# Side-chain replacements in a nanobody against phosphoribosyl-ATP pyrophosphatase

The target is phosphoribosyl-ATP pyrophosphatase, an enzyme of histidine biosynthesis, from Pseudomonas savastanoi pv. phaseolicola. Its site is helical, combining an acidic stretch, a group of lysines and several aromatic and aliphatic side chains. All structures and outcomes here are computed predictions of binding, not measurements.

Target sequence: MTDTLSRLAEVLESRKDAAADSSYVASLYHKGLNKILEKLGEESIETIIAAKDAAVSGDCSDVIYETADLWFHSMVMLAALGQHPQAVLDELDRRFGLSGHAEKAARTAE

Starting nanobody: QVQLVESGGGLAKPGGSLRLSCVATGTIRKISDMGWYRQAPGKDRELVAEISKLRRTTYADSVKGRFTISRDDAKNAVYLQMSDLKSEDTAVYYCNIQAQLPNRPKIGFDDYWGQGTRVTVSS

Predicted structure:
Amino acid sequence: MTDTLSRLAEVLESRKDAAADSSYVASLYHKGLNKILEKLGEESIETIIAAKDAAVSGDCSDVIYETADLWFHSMVMLAALGQHPQAVLDELDRRFGLSGHAEKAARTAE
Amino acid sequence: QVQLVESGGGLAKPGGSLRLSCVATGTIRKISDMGWYRQAPGKDRELVAEISKLRRTTYADSVKGRFTISRDDAKNAVYLQMSDLKSEDTAVYYCNIQAQLPNRPKIGFDDYWGQGTRVTVSS
Repeated sequence: MTDTLSRLAEVLESRKDAAADSSYVASLYHKGLNKILEKLGEESIETIIAAKDAAVSGDCSDVIYETADLWFHSMVMLAALGQHPQAVLDELDRRFGLSGHAEKAARTAE
Repeated sequence: QVQLVESGGGLAKPGGSLRLSCVATGTIRKISDMGWYRQAPGKDRELVAEISKLRRTTYADSVKGRFTISRDDAKNAVYLQMSDLKSEDTAVYYCNIQAQLPNRPKIGFDDYWGQGTRVTVSS
């Protein structure tokens, strides 16, 4: 996990016990999972729109911006469910390991 | 800088109507939720109505069916149509937006608040 993702995960965890009006994240935890999921859906749509605009303009700065908001809210969702973003990275690593083993096994069967 | 300008408050009789307006001015990257809160003397600030970017609305039980929130993203504005006003609606009403500003790195969104507009419902 990158240092940035680790730092963000620590911040998200620290906000679970904070007063609802102390930060945006604290307010999301107070409002609950359905509100967090609503925000995640909104950022997904905004990311799609930004990507379609970038395909026309050639400027991807808004795509990066909206993708960051999407990742952020995904991390809030995970934290609300008692999960850490490292669990997602571990799943992706597992898939890379399976692909490597399958490729190596295919070569040795010859 | 971001500035929220509220208008439309004032004195009303029971059963009357008022329309509150709030316009956010300044350089704003992105607005998420917009809403109205109120605070009566001696009480805590409470949510009145909230509207999401995709127009999902939430109302306090005490105003449901009487108040309608709406937003105009082209104007960065949020509105509260208040109908069938009751003395219990007397309060200072505050506009709230959740926003991101250019060149101000923050995790998530920040809350921005208006100065409040007074609504008084009495005979």

Residues are numbered sequentially along each chain, without an antibody numbering scheme. At the outset, the binder's CDR1 meets both acidic and basic target residues, CDR2 lies by target E38 and E42, and CDR3 reaches target L8, Y24, Y65 and F72. Every replacement is in the binder, and each trial is compared with the reference, the best design up to that point.

## 1. G108K

G108K, in CDR3, comes out behind in the prediction. The glycine only grazes target Y24 and F72. Lysine rests against Y24 but brings its positive charge near target R15, so repulsion or crowding may outweigh the added packing.

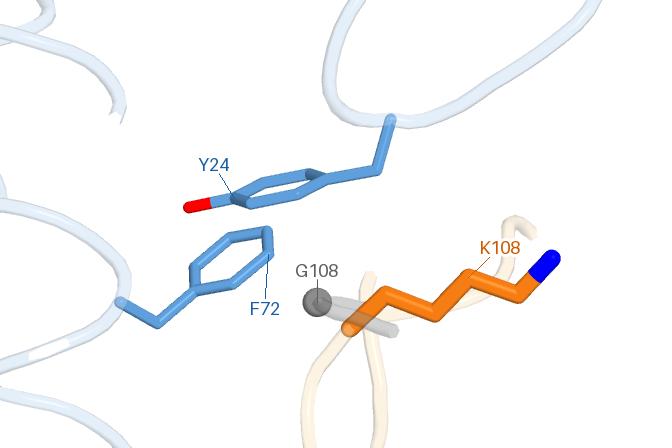
G108K beside target Y24 and F72, with the old side chain in gray, the new in orange and target residues in blue. Dashes in these pictures mark polar contacts in a single prediction; the discussion ignores those that don't recur across predictions.

## 2. K30L and G108F

Together, K30L in CDR1 and G108F are expected to hurt badly. The model finds no reliable placement for the variant. In the reference, binder K30 forms salt bridges with target E43, E46, E66 and D69, which leucine cannot do. That loss is a plausible cause, although bulk at position 108 may contribute.

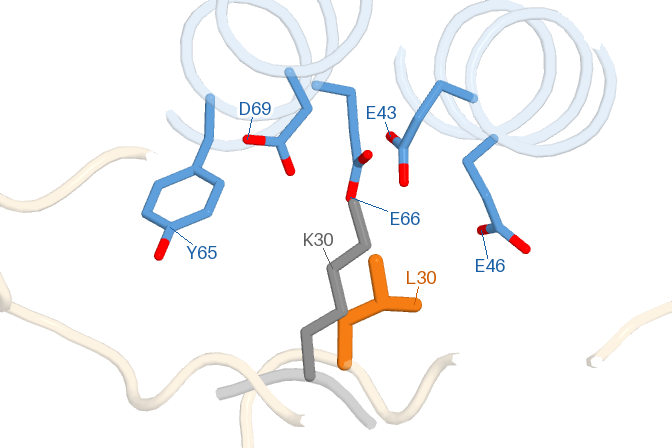
K30L with target E43, E46, Y65, E66 and D69.

## 3. R29N

R29N, in CDR1, leaves the prediction essentially level. Asparagine gives up the salt bridge to target D62 but still lies against target Y65, which binder K30 now touches too. The bridge therefore seems dispensable. With no gain, the reference keeps arginine.

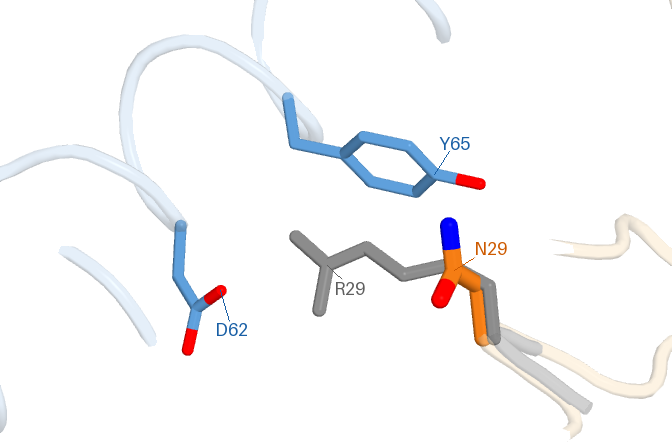
R29N with target D62 and Y65.

## 4. Q100S

The prediction hardly moves with Q100S in CDR3, and glutamine stays. Serine retains the hydrogen bond to target Y65, while losing the packing on that ring and the bond to target D69. A small polar side chain apparently suffices.

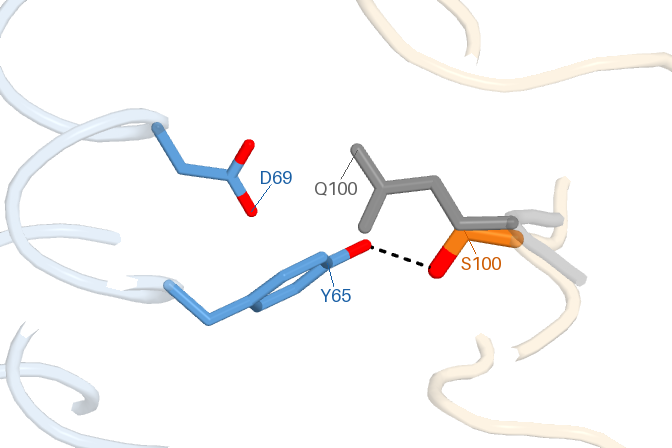
Q100S with target Y65 and D69.

## 5. F109I

F109I, also in CDR3, is expected to hurt. Both side chains pack against target Y24, so the contacts alone do not explain the difference. A flat phenyl ring may fit the tyrosine better than a branched aliphatic group.

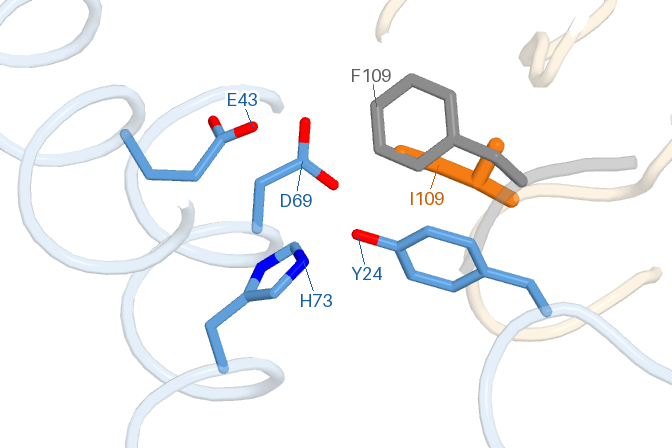
F109I with target Y24, E43, D69 and H73.

## 6. R29A and K30V

The pair R29A and K30V falls far behind in the prediction, with no dependable binding pose. Neither new side chain can pair with the target's carboxylates. Since R29N tolerated losing the bridge to target D62, and both K30 variants fare badly, the lysine is the likelier source, though it is never replaced alone.

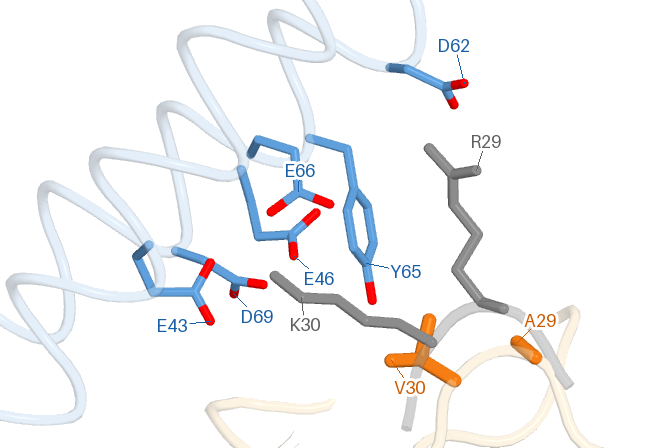
K30V and R29A with target E43, E46, D62, Y65, E66 and D69.

## 7. D33W

With D33W in CDR1, the design comes out behind in the prediction. Aspartate forms salt bridges with target K35 and K39, despite lying near the acidic E42. Tryptophan substitutes packing on K35, E38 and K39. Neighbouring contacts shift: binder R29 gains a bridge to target E66, while binder E50 loses its bridge to target K31. Charge pairing seems more valuable here than bulk.

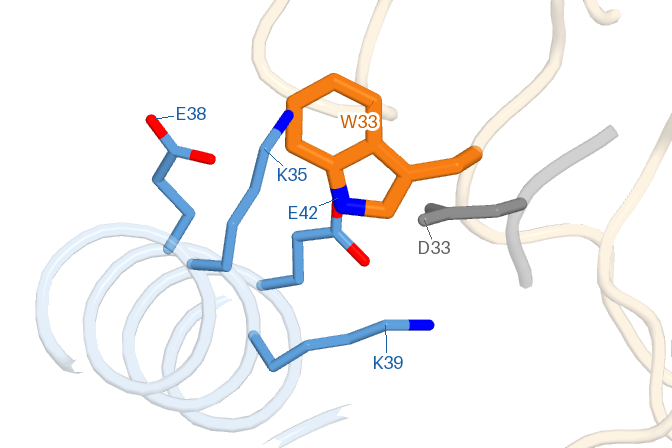
D33W with target K35, E38, K39 and E42.

## 8. S52G and I107L

S52G in CDR2 and I107L in CDR3 come out ahead in the prediction, and both enter the reference. Glycine surrenders the serine's hydrogen bonds to target E38 and E42, but binder K53 now packs against E42 and bonds to it through the backbone. Binder D33 also lies closer to the like-charged E38. Leucine, like isoleucine, contacts target L8 and F72. Either a resettled CDR2 or a better hydrophobic fit could explain the gain, and the trial cannot separate them.

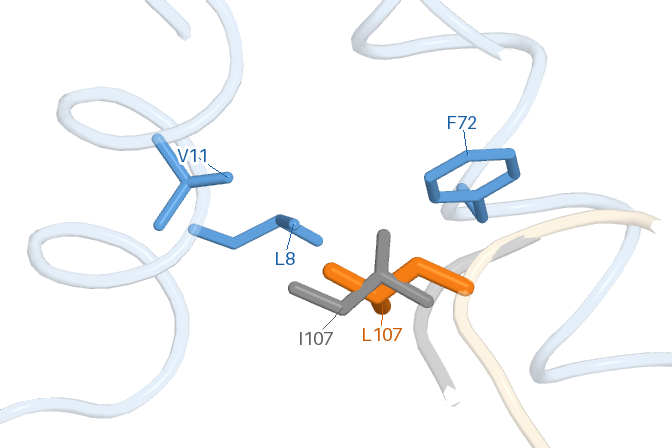
I107L with target L8, V11 and F72.

## 9. Q98E

Q98E, in CDR3, makes no appreciable difference to the prediction and is not kept. Glutamine in this reference only brushes target Y24 and K31, whereas glutamate forms salt bridges with target K31 and K39. The cost of stripping water from the charged groups may cancel the benefit of pairing them.

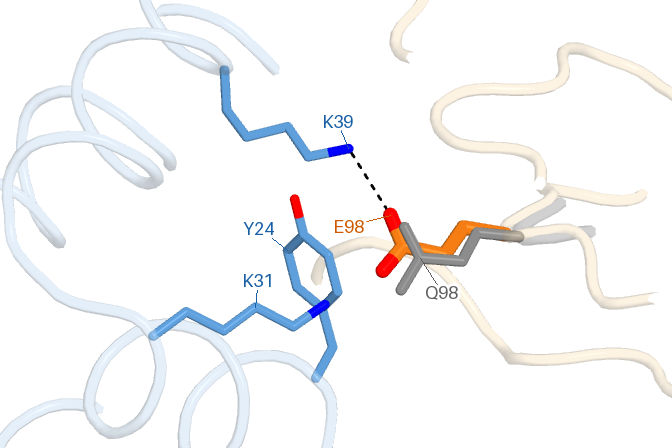
Q98E with target Y24, K31 and K39.

## 10. F109L

The prediction puts F109L behind the reference. Leucine still meets target Y24, just as isoleucine did. The shared result suggests that hydrophobicity is insufficient and that the size or shape of phenylalanine matters.

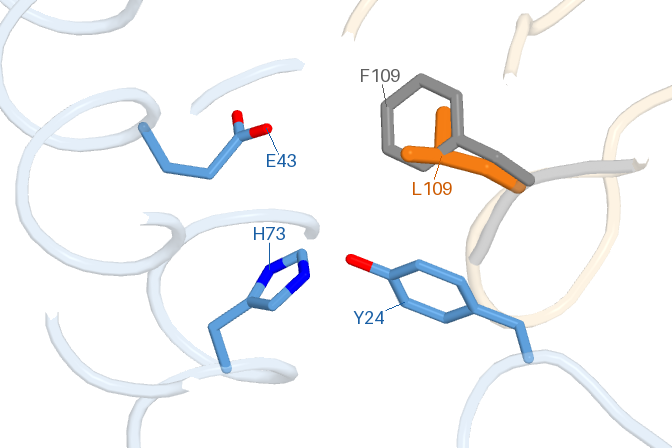
F109L with target Y24, E43 and H73.

## 11. L54H

L54H, in CDR2, is expected neither to help nor to hurt, so leucine remains. Histidine preserves the packing on target E42, extends it to I45 and hydrogen-bonds to E46. Binder K53 meanwhile stops packing against E42, which may offset these additions.

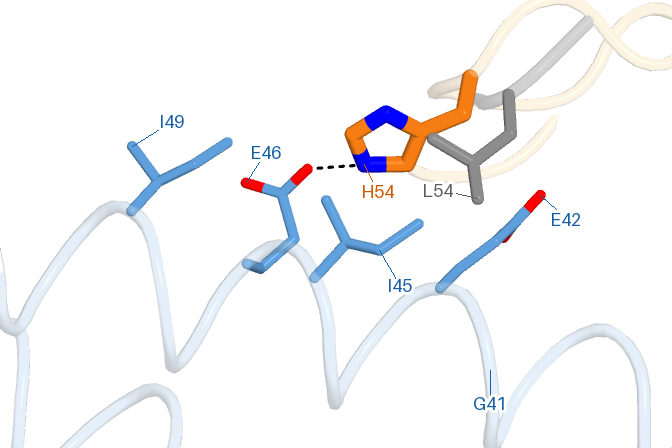
L54H with target G41, E42, I45, E46 and I49.

## 12. K106V

K106V, in CDR3, is expected to help and joins the reference. Neither lysine nor valine has a persistent contact with the target, so the contacts offer no explanation. An indirect effect on loop shape or charge is possible.

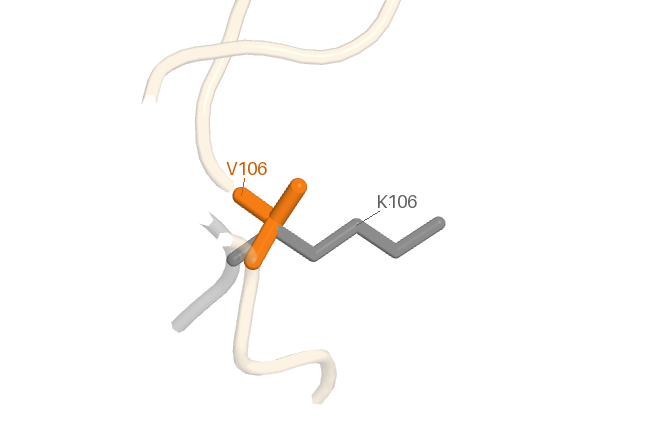
K106V, with no target residue near enough to be drawn.

## 13. R29Y and F109Y

Combining R29Y with F109Y sets the design back in the prediction. Binder Y29 keeps the packing on target Y65 but loses the bridge to D62. Binder Y109 stays against target Y24 and adds a hydrogen bond to E43, while binder R56 gains a bridge to target E38. The new hydroxyl at 109 might disturb the acidic cluster around binder K30, but neither replacement is isolated.

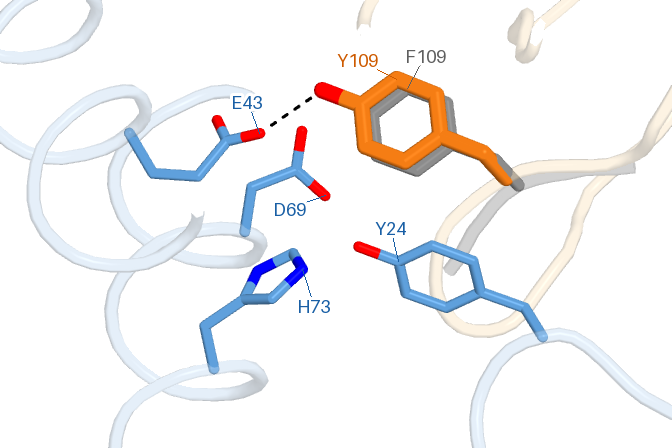
F109Y with target Y24, E43, D69 and H73.

## 14. L107R

L107R is expected to hurt. Leucine lies against target L8 and F72; arginine keeps F72, trades L8 for V11 and approaches the positive R15. A charged group probably suits this greasy patch poorly, even though binder R56 again bridges to target E38.

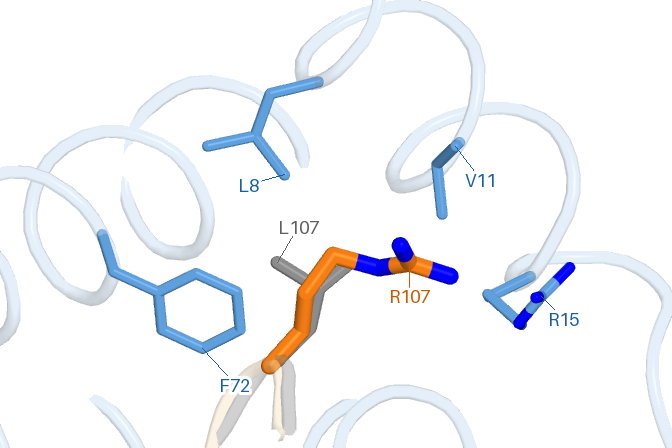
L107R with target L8, V11, R15 and F72.

## 15. S32Y and Q100F

S32Y in CDR1, with Q100F, comes out far behind in the prediction. Binder Y32 abandons the serine's hydrogen bond to target K39, instead packing on Y24 and H73 and bonding to D69. Binder F100 still lies against target Y65 but cannot hydrogen-bond to it or to D69. Binder K30, K53 and L107 all lose some packing, which suggests that the added rings, singly or jointly, push the interface out of register.

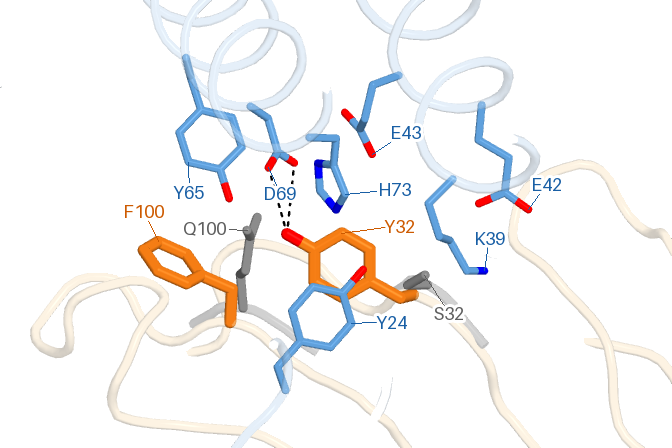
S32Y and Q100F with target Y24, K39, E42, E43, Y65, D69 and H73.

## 16. L54F and G108S

The prediction ranks L54F with G108S behind the reference. Phenylalanine adds target I45 to the existing E42 contact, and serine settles against target Y24 and F72. However, binder K53 loses its packing on target E42, and binder L107 its packing on target L8. Every variant lacking G108 has fallen behind, hinting that the loop needs glycine's small size or flexibility, although L54F may share responsibility.

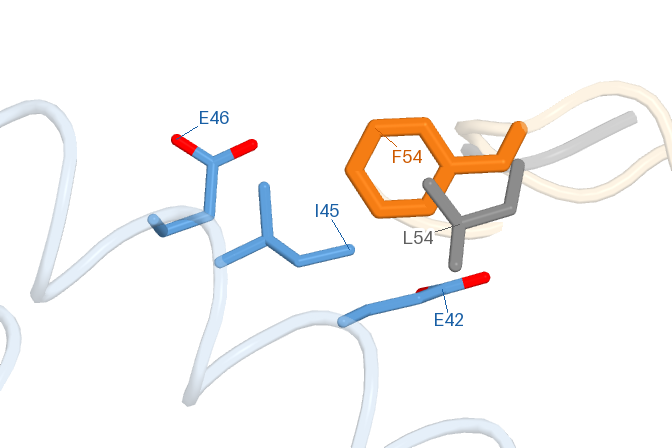
L54F with target E42, I45 and E46.

## 17. D33R and F109L

D33R together with F109L is expected to hurt severely, and no credible pose emerges. Arginine puts a positive charge where aspartate paired with target K35 and K39. F109L alone caused a smaller setback on an earlier reference, so the charge reversal probably deepens the loss.

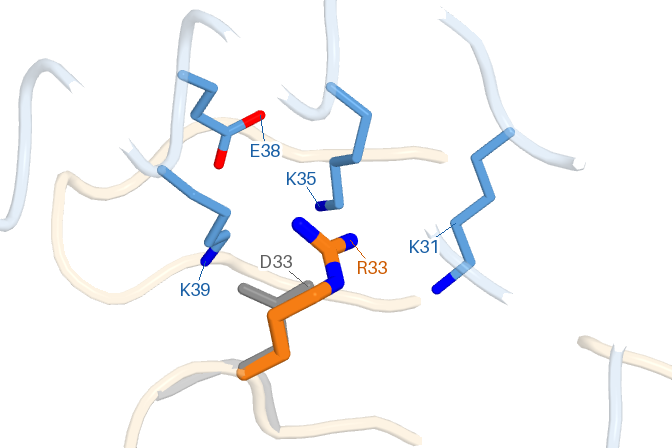
D33R with target K31, K35, E38 and K39, the variant being overlaid on the earlier design's pose.

## The resulting design and what the target favors

The best design is the reference from trial 12, carrying S52G, K106V and I107L. It comes out far ahead of the starting nanobody in the prediction, with a confidently modelled interface.

Final nanobody: QVQLVESGGGLAKPGGSLRLSCVATGTIRKISDMGWYRQAPGKDRELVAEIGKLRRTTYADSVKGRFTISRDDAKNAVYLQMSDLKSEDTAVYYCNIQAQLPNRPVLGFDDYWGQGTRVTVSS

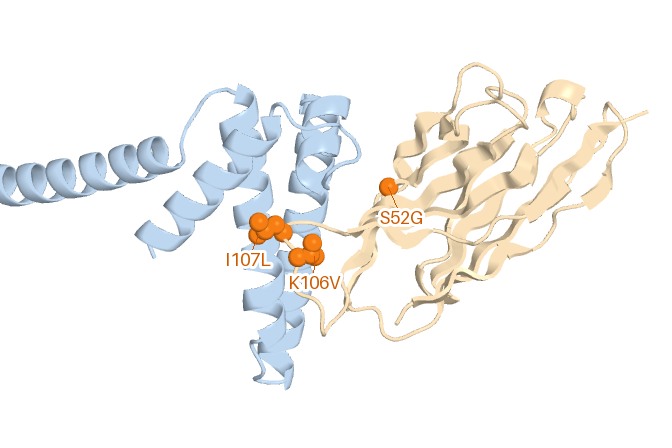
The final complex, with the target in pale blue, the binder in pale orange and side chains that differ from the start as orange spheres.

The predictions favor complementary charges in CDR1: lysine at binder position 30 against target E43, E66 and D69, and aspartate at 33 against target K35 and K39. In CDR3, they favor phenylalanine at 109 on target Y24, leucine at 107 on target L8 and F72, glycine at 108 and valine over lysine at 106. Small or polar residues appear to suit 32 and 100, and glycine at 52 accompanies a backbone bond from binder K53 to target E42. Positions 29, 54 and 98 each tolerate an alternative, but extra contacts at 54 and 98 bring no predicted gain.

The changes to avoid, on this evidence, are removing the charges at 30 or 33, placing positive side chains near target R15, making 109 aliphatic, and introducing large rings at 32 and 100 together.